# Shaping a minibinder against a histidine kinase

The starting design is a helical minibinder of 93 residues, and modelling finds no settled way for it to sit on its target, a histidine kinase from Oscillospiraceae (possibly just one domain of it). All structures and changes in binding described here are computed, not measured.

Target: MDTAIKDGDFQTNGSGLPVRISGAQELLQRVMFRLTVKKGSFFYDQQLGSRLYTLKGSYGNREALSETAMQMVREALKPMAEVTPLGVRAGMTGPDQLSLTVSLLADRKQMELEVLI

Starting binder: MSEFEGPSAEDAEDLAELIEEALKNGSPELAERVVEKIREFAEKYGLPGAEQFIELFLELYKKLKDYSPEQRRYAGRVYAEDFEELFEKALAQ

Predicted starting complex, target first:
Amino acid sequence: MDTAIKDGDFQTNGSGLPVRISGAQELLQRVMFRLTVKKGSFFYDQQLGSRLYTLKGSYGNREALSETAMQMVREALKPMAEVTPLGVRAGMTGPDQLSLTVSLLADRKQMELEVLI
Amino acid sequence: MSEFEGPSAEDAEDLAELIEEALKNGSPELAERVVEKIREFAEKYGLPGAEQFIELFLELYKKLKDYSPEQRRYAGRVYAEDFEELFEKALAQ
């Protein structure tokens, strides 16, 4: 499973990189970490991670796929009280690569990230 | 919450700092040292599953290569903090 941060609010515009850490940006990185780890594969915390990797090869009904992915995202992010998953949209970015666009509320800001499977 | 101090806590913190440096610099040499240090850490404290830590680190290292140096510094610090927490969980087992 491969994950990527979308270019929406990940800024280097004009003013340079902020020295002070944005709460939303920090939470987004922590979300990426939890979505990257395969749930159950980490011996010391078997609840850490997501089941999103199990969706590889499931490219049929995008509405059902998005619903299933949303359940998996909620499961993975349940320990993060600071983050609220808002939705998941499923798409294809290549002939054999599933793209999941995860929308979430972090530090009162709506953010998006992309999970490639 | 009482702070655990001692050689294991110091080792976990030192390893997390090396992880941060490897991620923020995108350095293959530092990444190799992280892998070696994770194995040494696991052997020293009798921890199974060193390869799980290594796989996760290499995944994040590869992902961050597409970031700018400034973005790598930011993400690297956050991820290093996540690793330190995982090391502490492993030590508490």
């Amino acid at each position: 499973m491969d994950t990527a941060i979308k270019d929406g609010d990940f800024q280097t515009n004009g003013s340079g990189l902020p020295v002070r850490i944005s709460g939303a940006q920090e939470l987004l990185q922590r979300v990426m970490f939890r979505l990257t780890v395969k749930k159950g594969s980490f011996f010391y915390d078997q609840q850490l991670g997501s089941r999103l990797y199990t969706l590889k090869g499931s490219y049929g009904n995008r509405e059902a796929l998005s619903e299933t992915a949303m359940q998996m995202v909620r499961e993975a992010l349940k320990p993060m009280a600071e983050v609220t998953p808002l939705g998941v949209r499923a798409g294809m970015t290549g002939p054999d690569q599933l793209s999941l666009t995860v929308s979430l509320l972090a530090d009162r800001k709506q953010m998006e990230l992309e999970v490639l499977i | 919450m009482s702070e655990f101090e001692g050689p294991s806590a110091e080792d976990a913190e030192d390893l997390a700092e090396l992880i941060e440096e490897a991620l923020k610099n995108g350095s293959p040499e530092l990444a190799e040292r992280v892998v070696e240090k994770i194995r040494e850490f696991a052997e020293k404290y009798g921890l199974p599953g060193a390869e799980q830590f290594i796989e996760l680190f290499l995944e994040l290292y590869k992902k961050l290569k597409d970031y700018s140096p400034e973005q790598r510094r930011y993400a690297g610090r956050v991820y290093a903090e996540d690793f330190e927490e995982l090391f502490e969980k492993a030590l508490a087992q």

Each mutant is built on the best design so far and compared with it. Mutated residues always belong to the binder.

## Binder helices 3 and 4

L56R + E81D alters helices 3 and 4, where neither old residue has a known partner. The pair is predicted to be damaging. The mutant also lacks a settled position, so contacts cannot explain the loss, and the starting design stays.

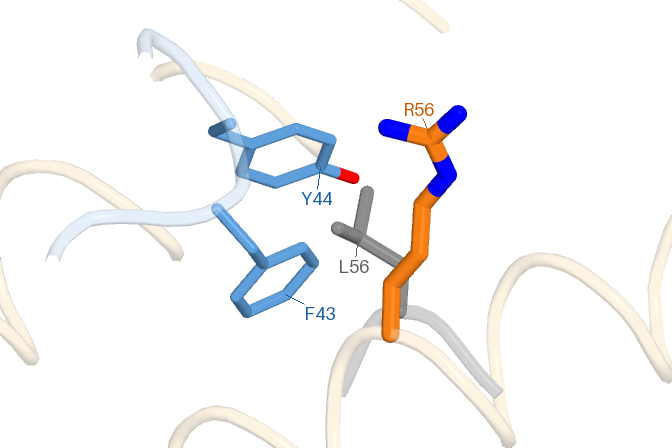
L56R near target F43 and Y44, with the old binder overlaid on the new pose; old side chains are gray, new ones orange and target residues blue. Throughout, dashed lines are the polar contacts of just the one model drawn; the discussion ignores those that don't recur across predictions.

D82E + A90Y changes two helix 4 residues, again without known contacts. This mutant is predicted to be advantageous, and both mutations are carried forward. The binder now takes a definite position: E82 forms salt bridges with target R30 and R34 and lies against F33, while Y90 rests on target Y44. Glutamate's extra methylene may bring its charge within reach of the arginines, and tyrosine offers far more surface than alanine, though their shares cannot be separated.

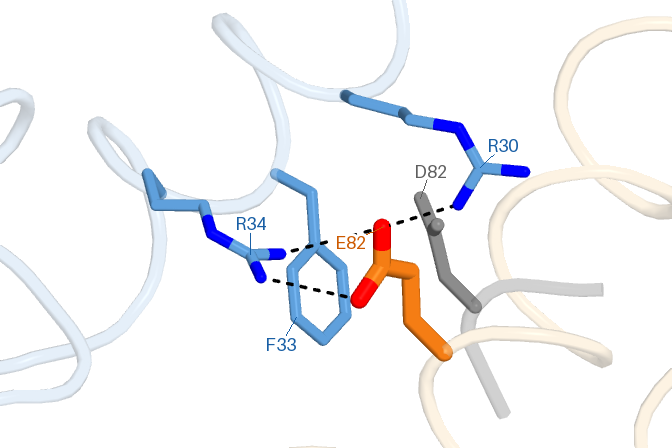
D82E with target R30, F33 and R34.

L86I + Q93W replaces a leucine nestled against target F42 and L48, and the terminal glutamine beside target Y44. The predicted effect is damaging, and the placement becomes uncertain. Isoleucine branches closer to the backbone and may fit the hydrophobic patch poorly, or tryptophan may crowd the end.

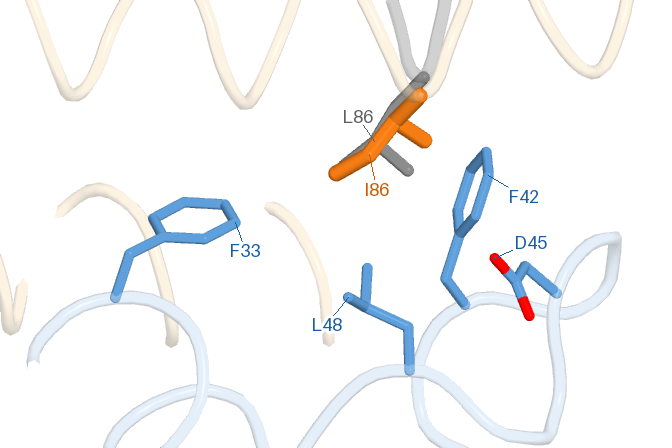
L86I with target F33, F42, D45 and L48.

P48R + R77W + E82N + Y90F changes a loop proline touching target F43, an arginine with no lasting contact, and both newly gained residues. It is predicted to be severely damaging, leaving no reliable placement. Asparagine cannot form E82's salt bridges, a plausible cause among several.

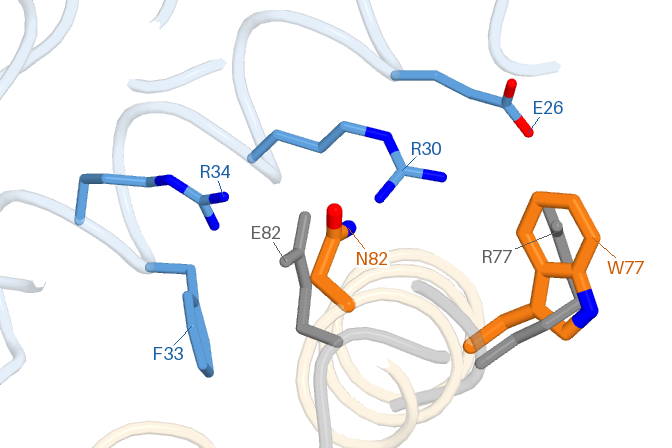
E82N and R77W overlaid on the earlier design's pose, with target E26, R30, F33 and R34.

Y79S + Y90F replaces the tyrosine lying against target Q29 and F33, and the one on target Y44. The prediction is again heavily damaging, with no clear binding position. Serine probably leaves a gap where the ring of Y79 sat; the hydroxyl lost from Y90 may also matter.

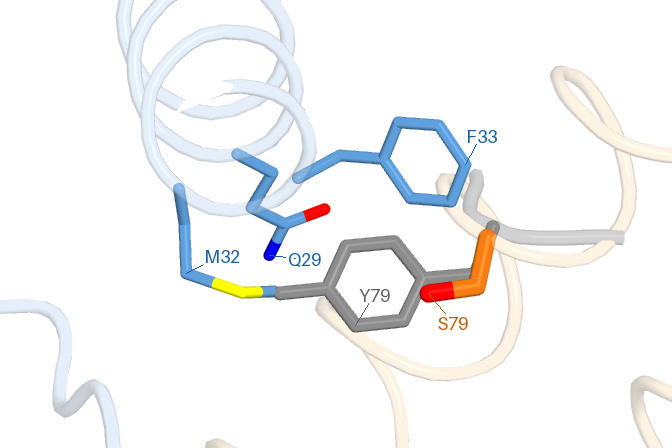
Y79S with target Q29, M32 and F33.

## Around target F33 and T36

E59R + L60M alters helix 3 neighbours that both touch target T36, with L60 also reaching F33. Together they are predicted to be strongly damaging, and the binder loses its defined position. Arginine brings positive charge near target K38, and flexible methionine may fill the leucine's space less snugly.

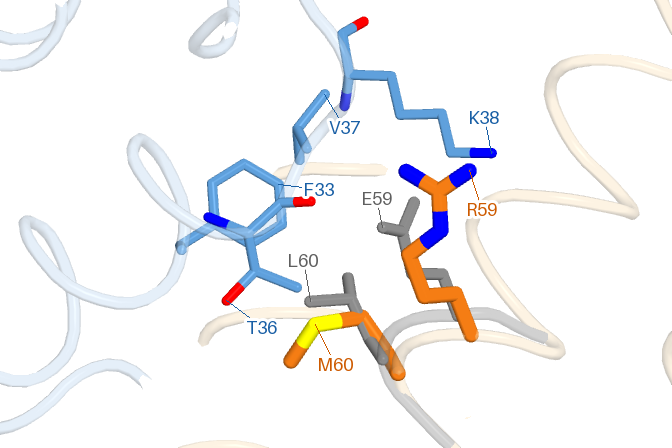
L60M and E59R overlaid on the earlier design's pose, with target F33, T36, V37 and K38.

K63G + L86Y replaces another contact with target T36 and the leucine on target F42 and L48. This too is predicted to be very damaging, and no dependable arrangement emerges. Glycine removes a side chain and tends to weaken helices, while tyrosine may be too large for the leucine's site.

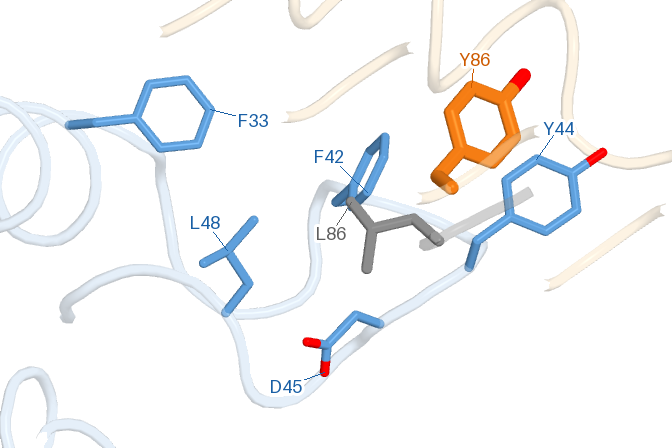
L86Y with target F33, F42, Y44, D45 and L48.

Y74F + Y79Q changes a tyrosine that only grazes target R20, along with the one against target Q29 and F33. A sharply damaging effect is predicted, without a settled complex. Both polar, non-aromatic substitutes for Y79 have now accompanied large losses, suggesting that its ring matters, although neither was tested alone.

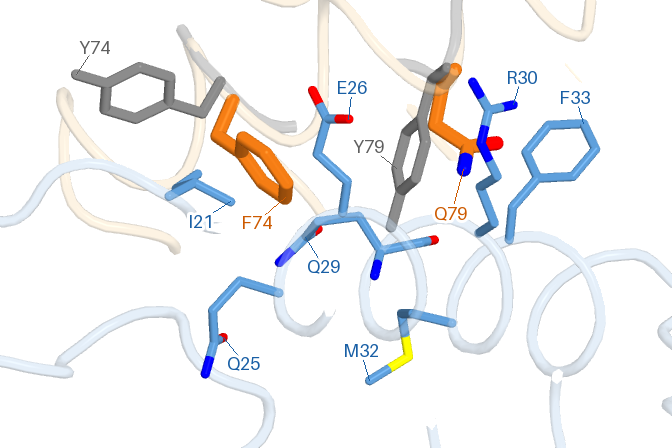
Y74F and Y79Q overlaid on the earlier design's pose, with target residues including E26, Q29 and F33.

L56I + K63R + E81F + L86W touches much of the interface: L56 meets target F33 and V37, K63 meets T36, E81 pairs with R30, and L86 lies on F42 and L48. The combination is predicted to be severely damaging, and the placement dissolves. Phenylalanine cannot keep the salt bridge, and tryptophan, like the earlier replacements for L86, may be the wrong shape.

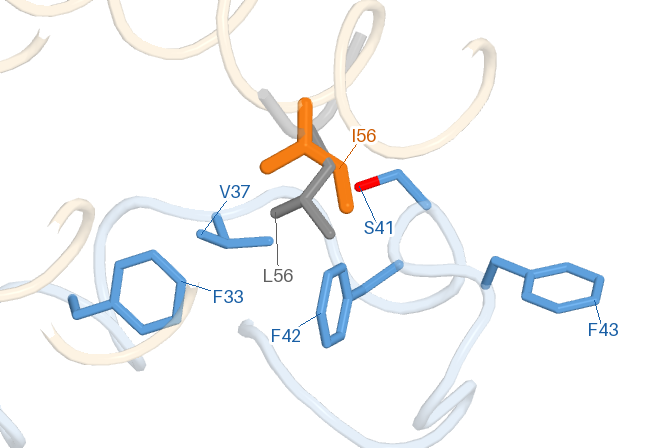
L56I with target F33, V37, S41, F42 and F43.

## Charged pairs and their surroundings

E82L + Y90R replaces the glutamate bridging target R30 and R34 and the tyrosine on target Y44. It is predicted to be damaging, with the binder's position left unresolved. Leucine could still cover target F33 but offers the arginines no counter-charge, and R90 gives up an aromatic ring.

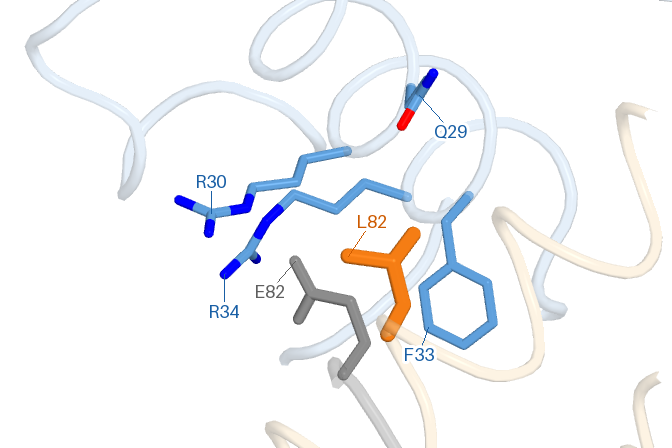
E82L with target Q29, R30, F33 and R34.

L56K + Q71M changes the leucine on target F33 and V37 and a glutamine against target F10. The predicted result is greatly damaging, and no firm placement survives. A charged lysine is probably costly against those nonpolar side chains; methionine's part is unclear.

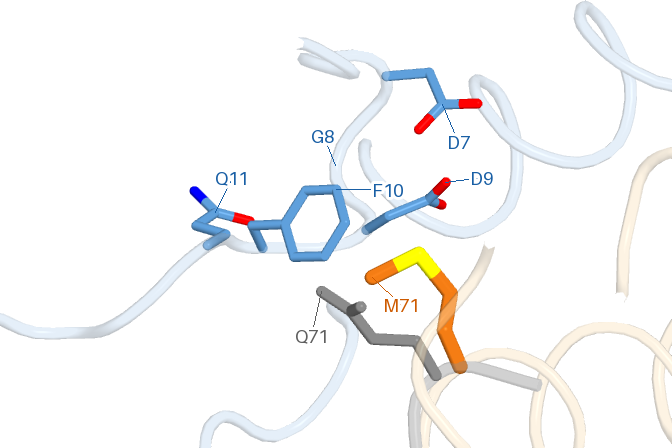
Q71M overlaid on the earlier design's pose, with target D7, G8, D9, F10 and Q11.

D66S + V78L pairs an aspartate lacking any regular target contact with a valine tucked against target Q29 and R30. This mutant is predicted to be damaging and has no well-defined position. The longer leucine may push helix 4 away, though serine could also disturb the binder's own fold.

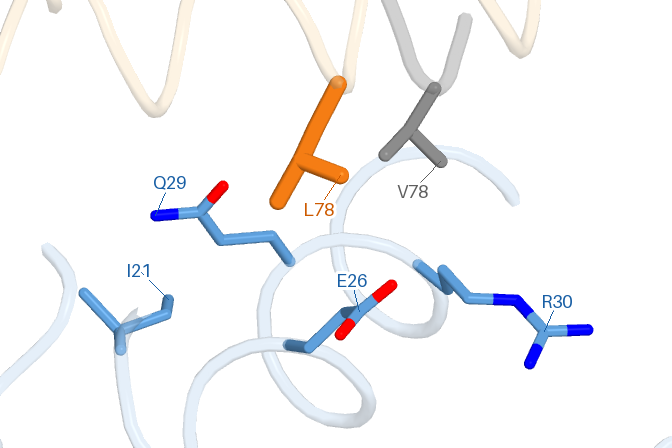
V78L with target I21, E26, Q29 and R30.

P48I + K89N replaces the proline on target F43 and a lysine salt-bridged to target D45. The pair is predicted to be highly damaging, and where the binder sits becomes uncertain. Asparagine is shorter and uncharged, so the bridge cannot persist, and losing proline may loosen the loop.

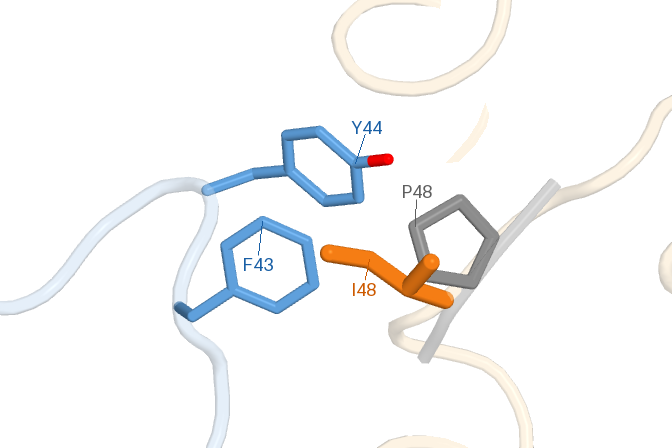
P48I overlaid on the earlier design's pose, with target F43 and Y44.

## The rim and the ends of the interface

E59F + Y67H + Q71K + R77E changes residues around the rim. E59 touches target T36, Y67 brushes D9, Q29 and M32, Q71 meets F10, and R77 has no steady partner. The set is predicted to be damaging, with no clear placement. E77 may be repelled by target E26, but no single mutation can be blamed.

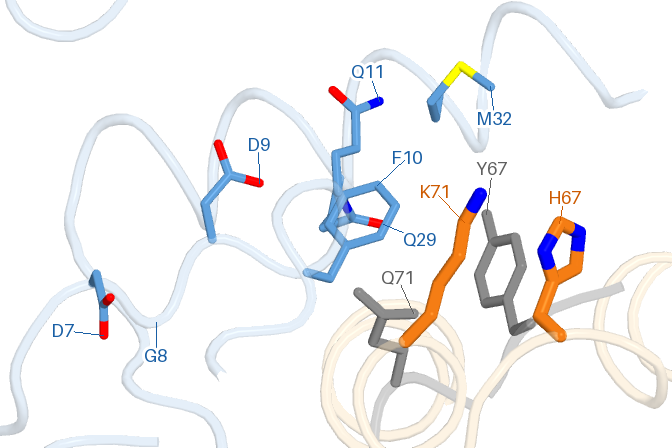
Q71K and Y67H with target residues including D9, F10, Q29 and M32.

E81L + Y90L replaces the glutamate paired with target R30 and the tyrosine on target Y44. Its predicted effect is severely damaging, and the binder again fails to settle. Leucine supplies neither a negative charge nor a flat ring, so added hydrophobicity seems a poor substitute for matching chemistry.

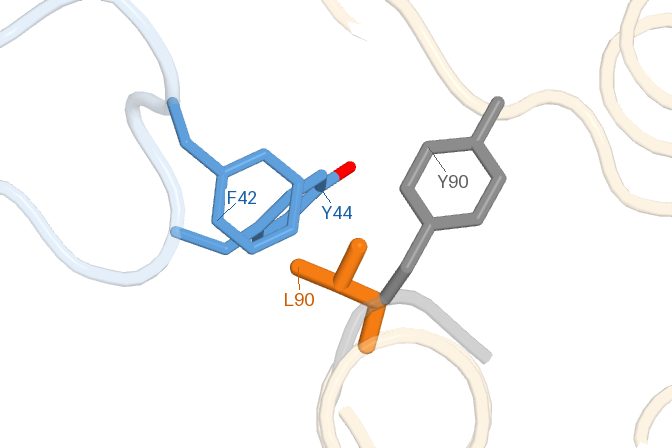
Y90L overlaid on the earlier design's pose, with target F42 and Y44.

E10R + K37R + Q52E + Y74V includes two residues, in helices 1 and 2, with no sustained target contact. Q52 lies against target S41, F42 and F43 and hydrogen-bonds to the backbone of S41 and F43, while Y74 skims target R20. This mutant is predicted to be strongly advantageous, and all four mutations are carried forward.

V74 now rests against target E26, and binder K89 adds close contact with target D45. E52 still touches target S41 and F42 but loses the hydrogen bonds and the F43 contact. The new arginines have no steady target partners. Compact valine may let helix 4 seat better than an aromatic ring does, but the contacts do not fully explain so large a gain, and no mutation is isolated.

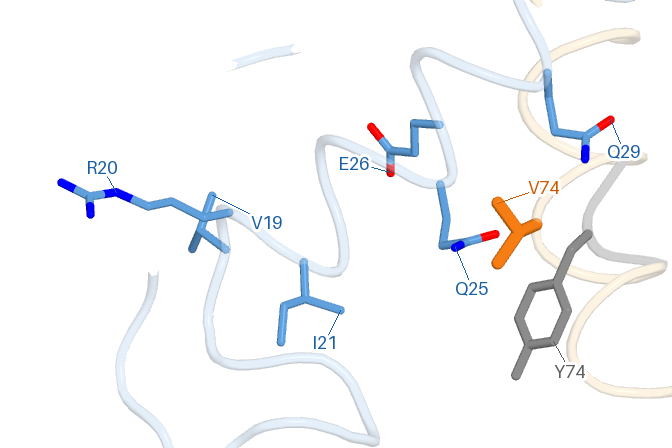
Y74V with target V19, R20, I21, Q25, E26 and Q29.

E52I + Y67D + A75V + R77E changes the glutamate on target S41 and F42, a tyrosine lightly touching target Q29, an alanine against that same glutamine, and an arginine now salt-bridged to target E26. It is predicted to be heavily damaging, and the defined placement is lost. Reversing the charge at 77 probably turns attraction into repulsion, and valine may crowd the alanine's space.

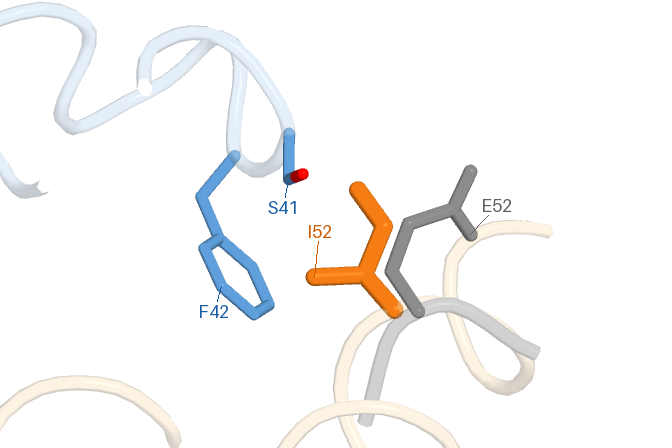
E52I overlaid on the earlier design's pose, with target S41 and F42.

## What this target wants

The best design overall carries E10R + K37R + Q52E + Y74V + D82E + A90Y. It is predicted to bind far better than the start, with a well-defined interface formed mainly by helices 3 and 4.

Final binder: MSEFEGPSARDAEDLAELIEEALKNGSPELAERVVERIREFAEKYGLPGAEEFIELFLELYKKLKDYSPEQRRVAGRVYAEEFEELFEKYLAQ

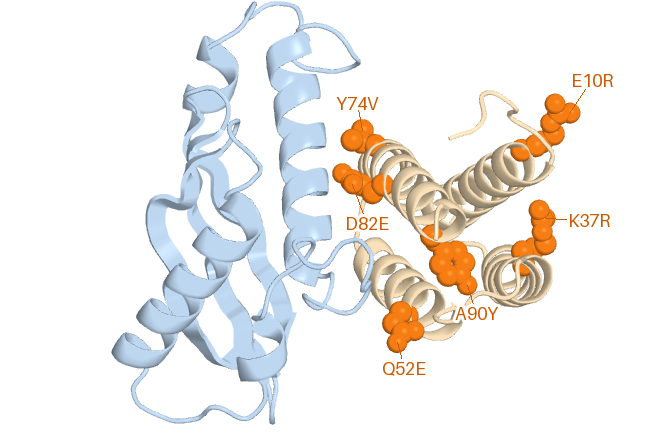
The final complex, with the target pale blue, the binder pale orange and side chains that differ from the start as orange spheres.

The predictions favor a hydrophobic centre. Binder L56, L60, Y79 and F83 surround target F33, while F53, L56 and L86 cover target F42. Y79 also hydrogen-bonds to target Q29, and Y90 and Q93 rest on target Y44. Small side chains at binder 74, 75 and 78 appear to suit the surface around target E26 and Q29, and the long side chains of binder E59 and K63 lie along target T36.

Around this centre, they favor complementary charges: binder glutamates at 81 and 82 for target R30, with 82 also reaching R34, and glutamate at 55 for target K38. Binder R77 answers target E26, and K89 answers D45.

They disfavor removing or reversing those charges, placing a charge at binder 56, reshaping L86, enlarging A75 or V78, and replacing Y79 or Y90. Because every mutant combines several mutations, these preferences are inferences about each position.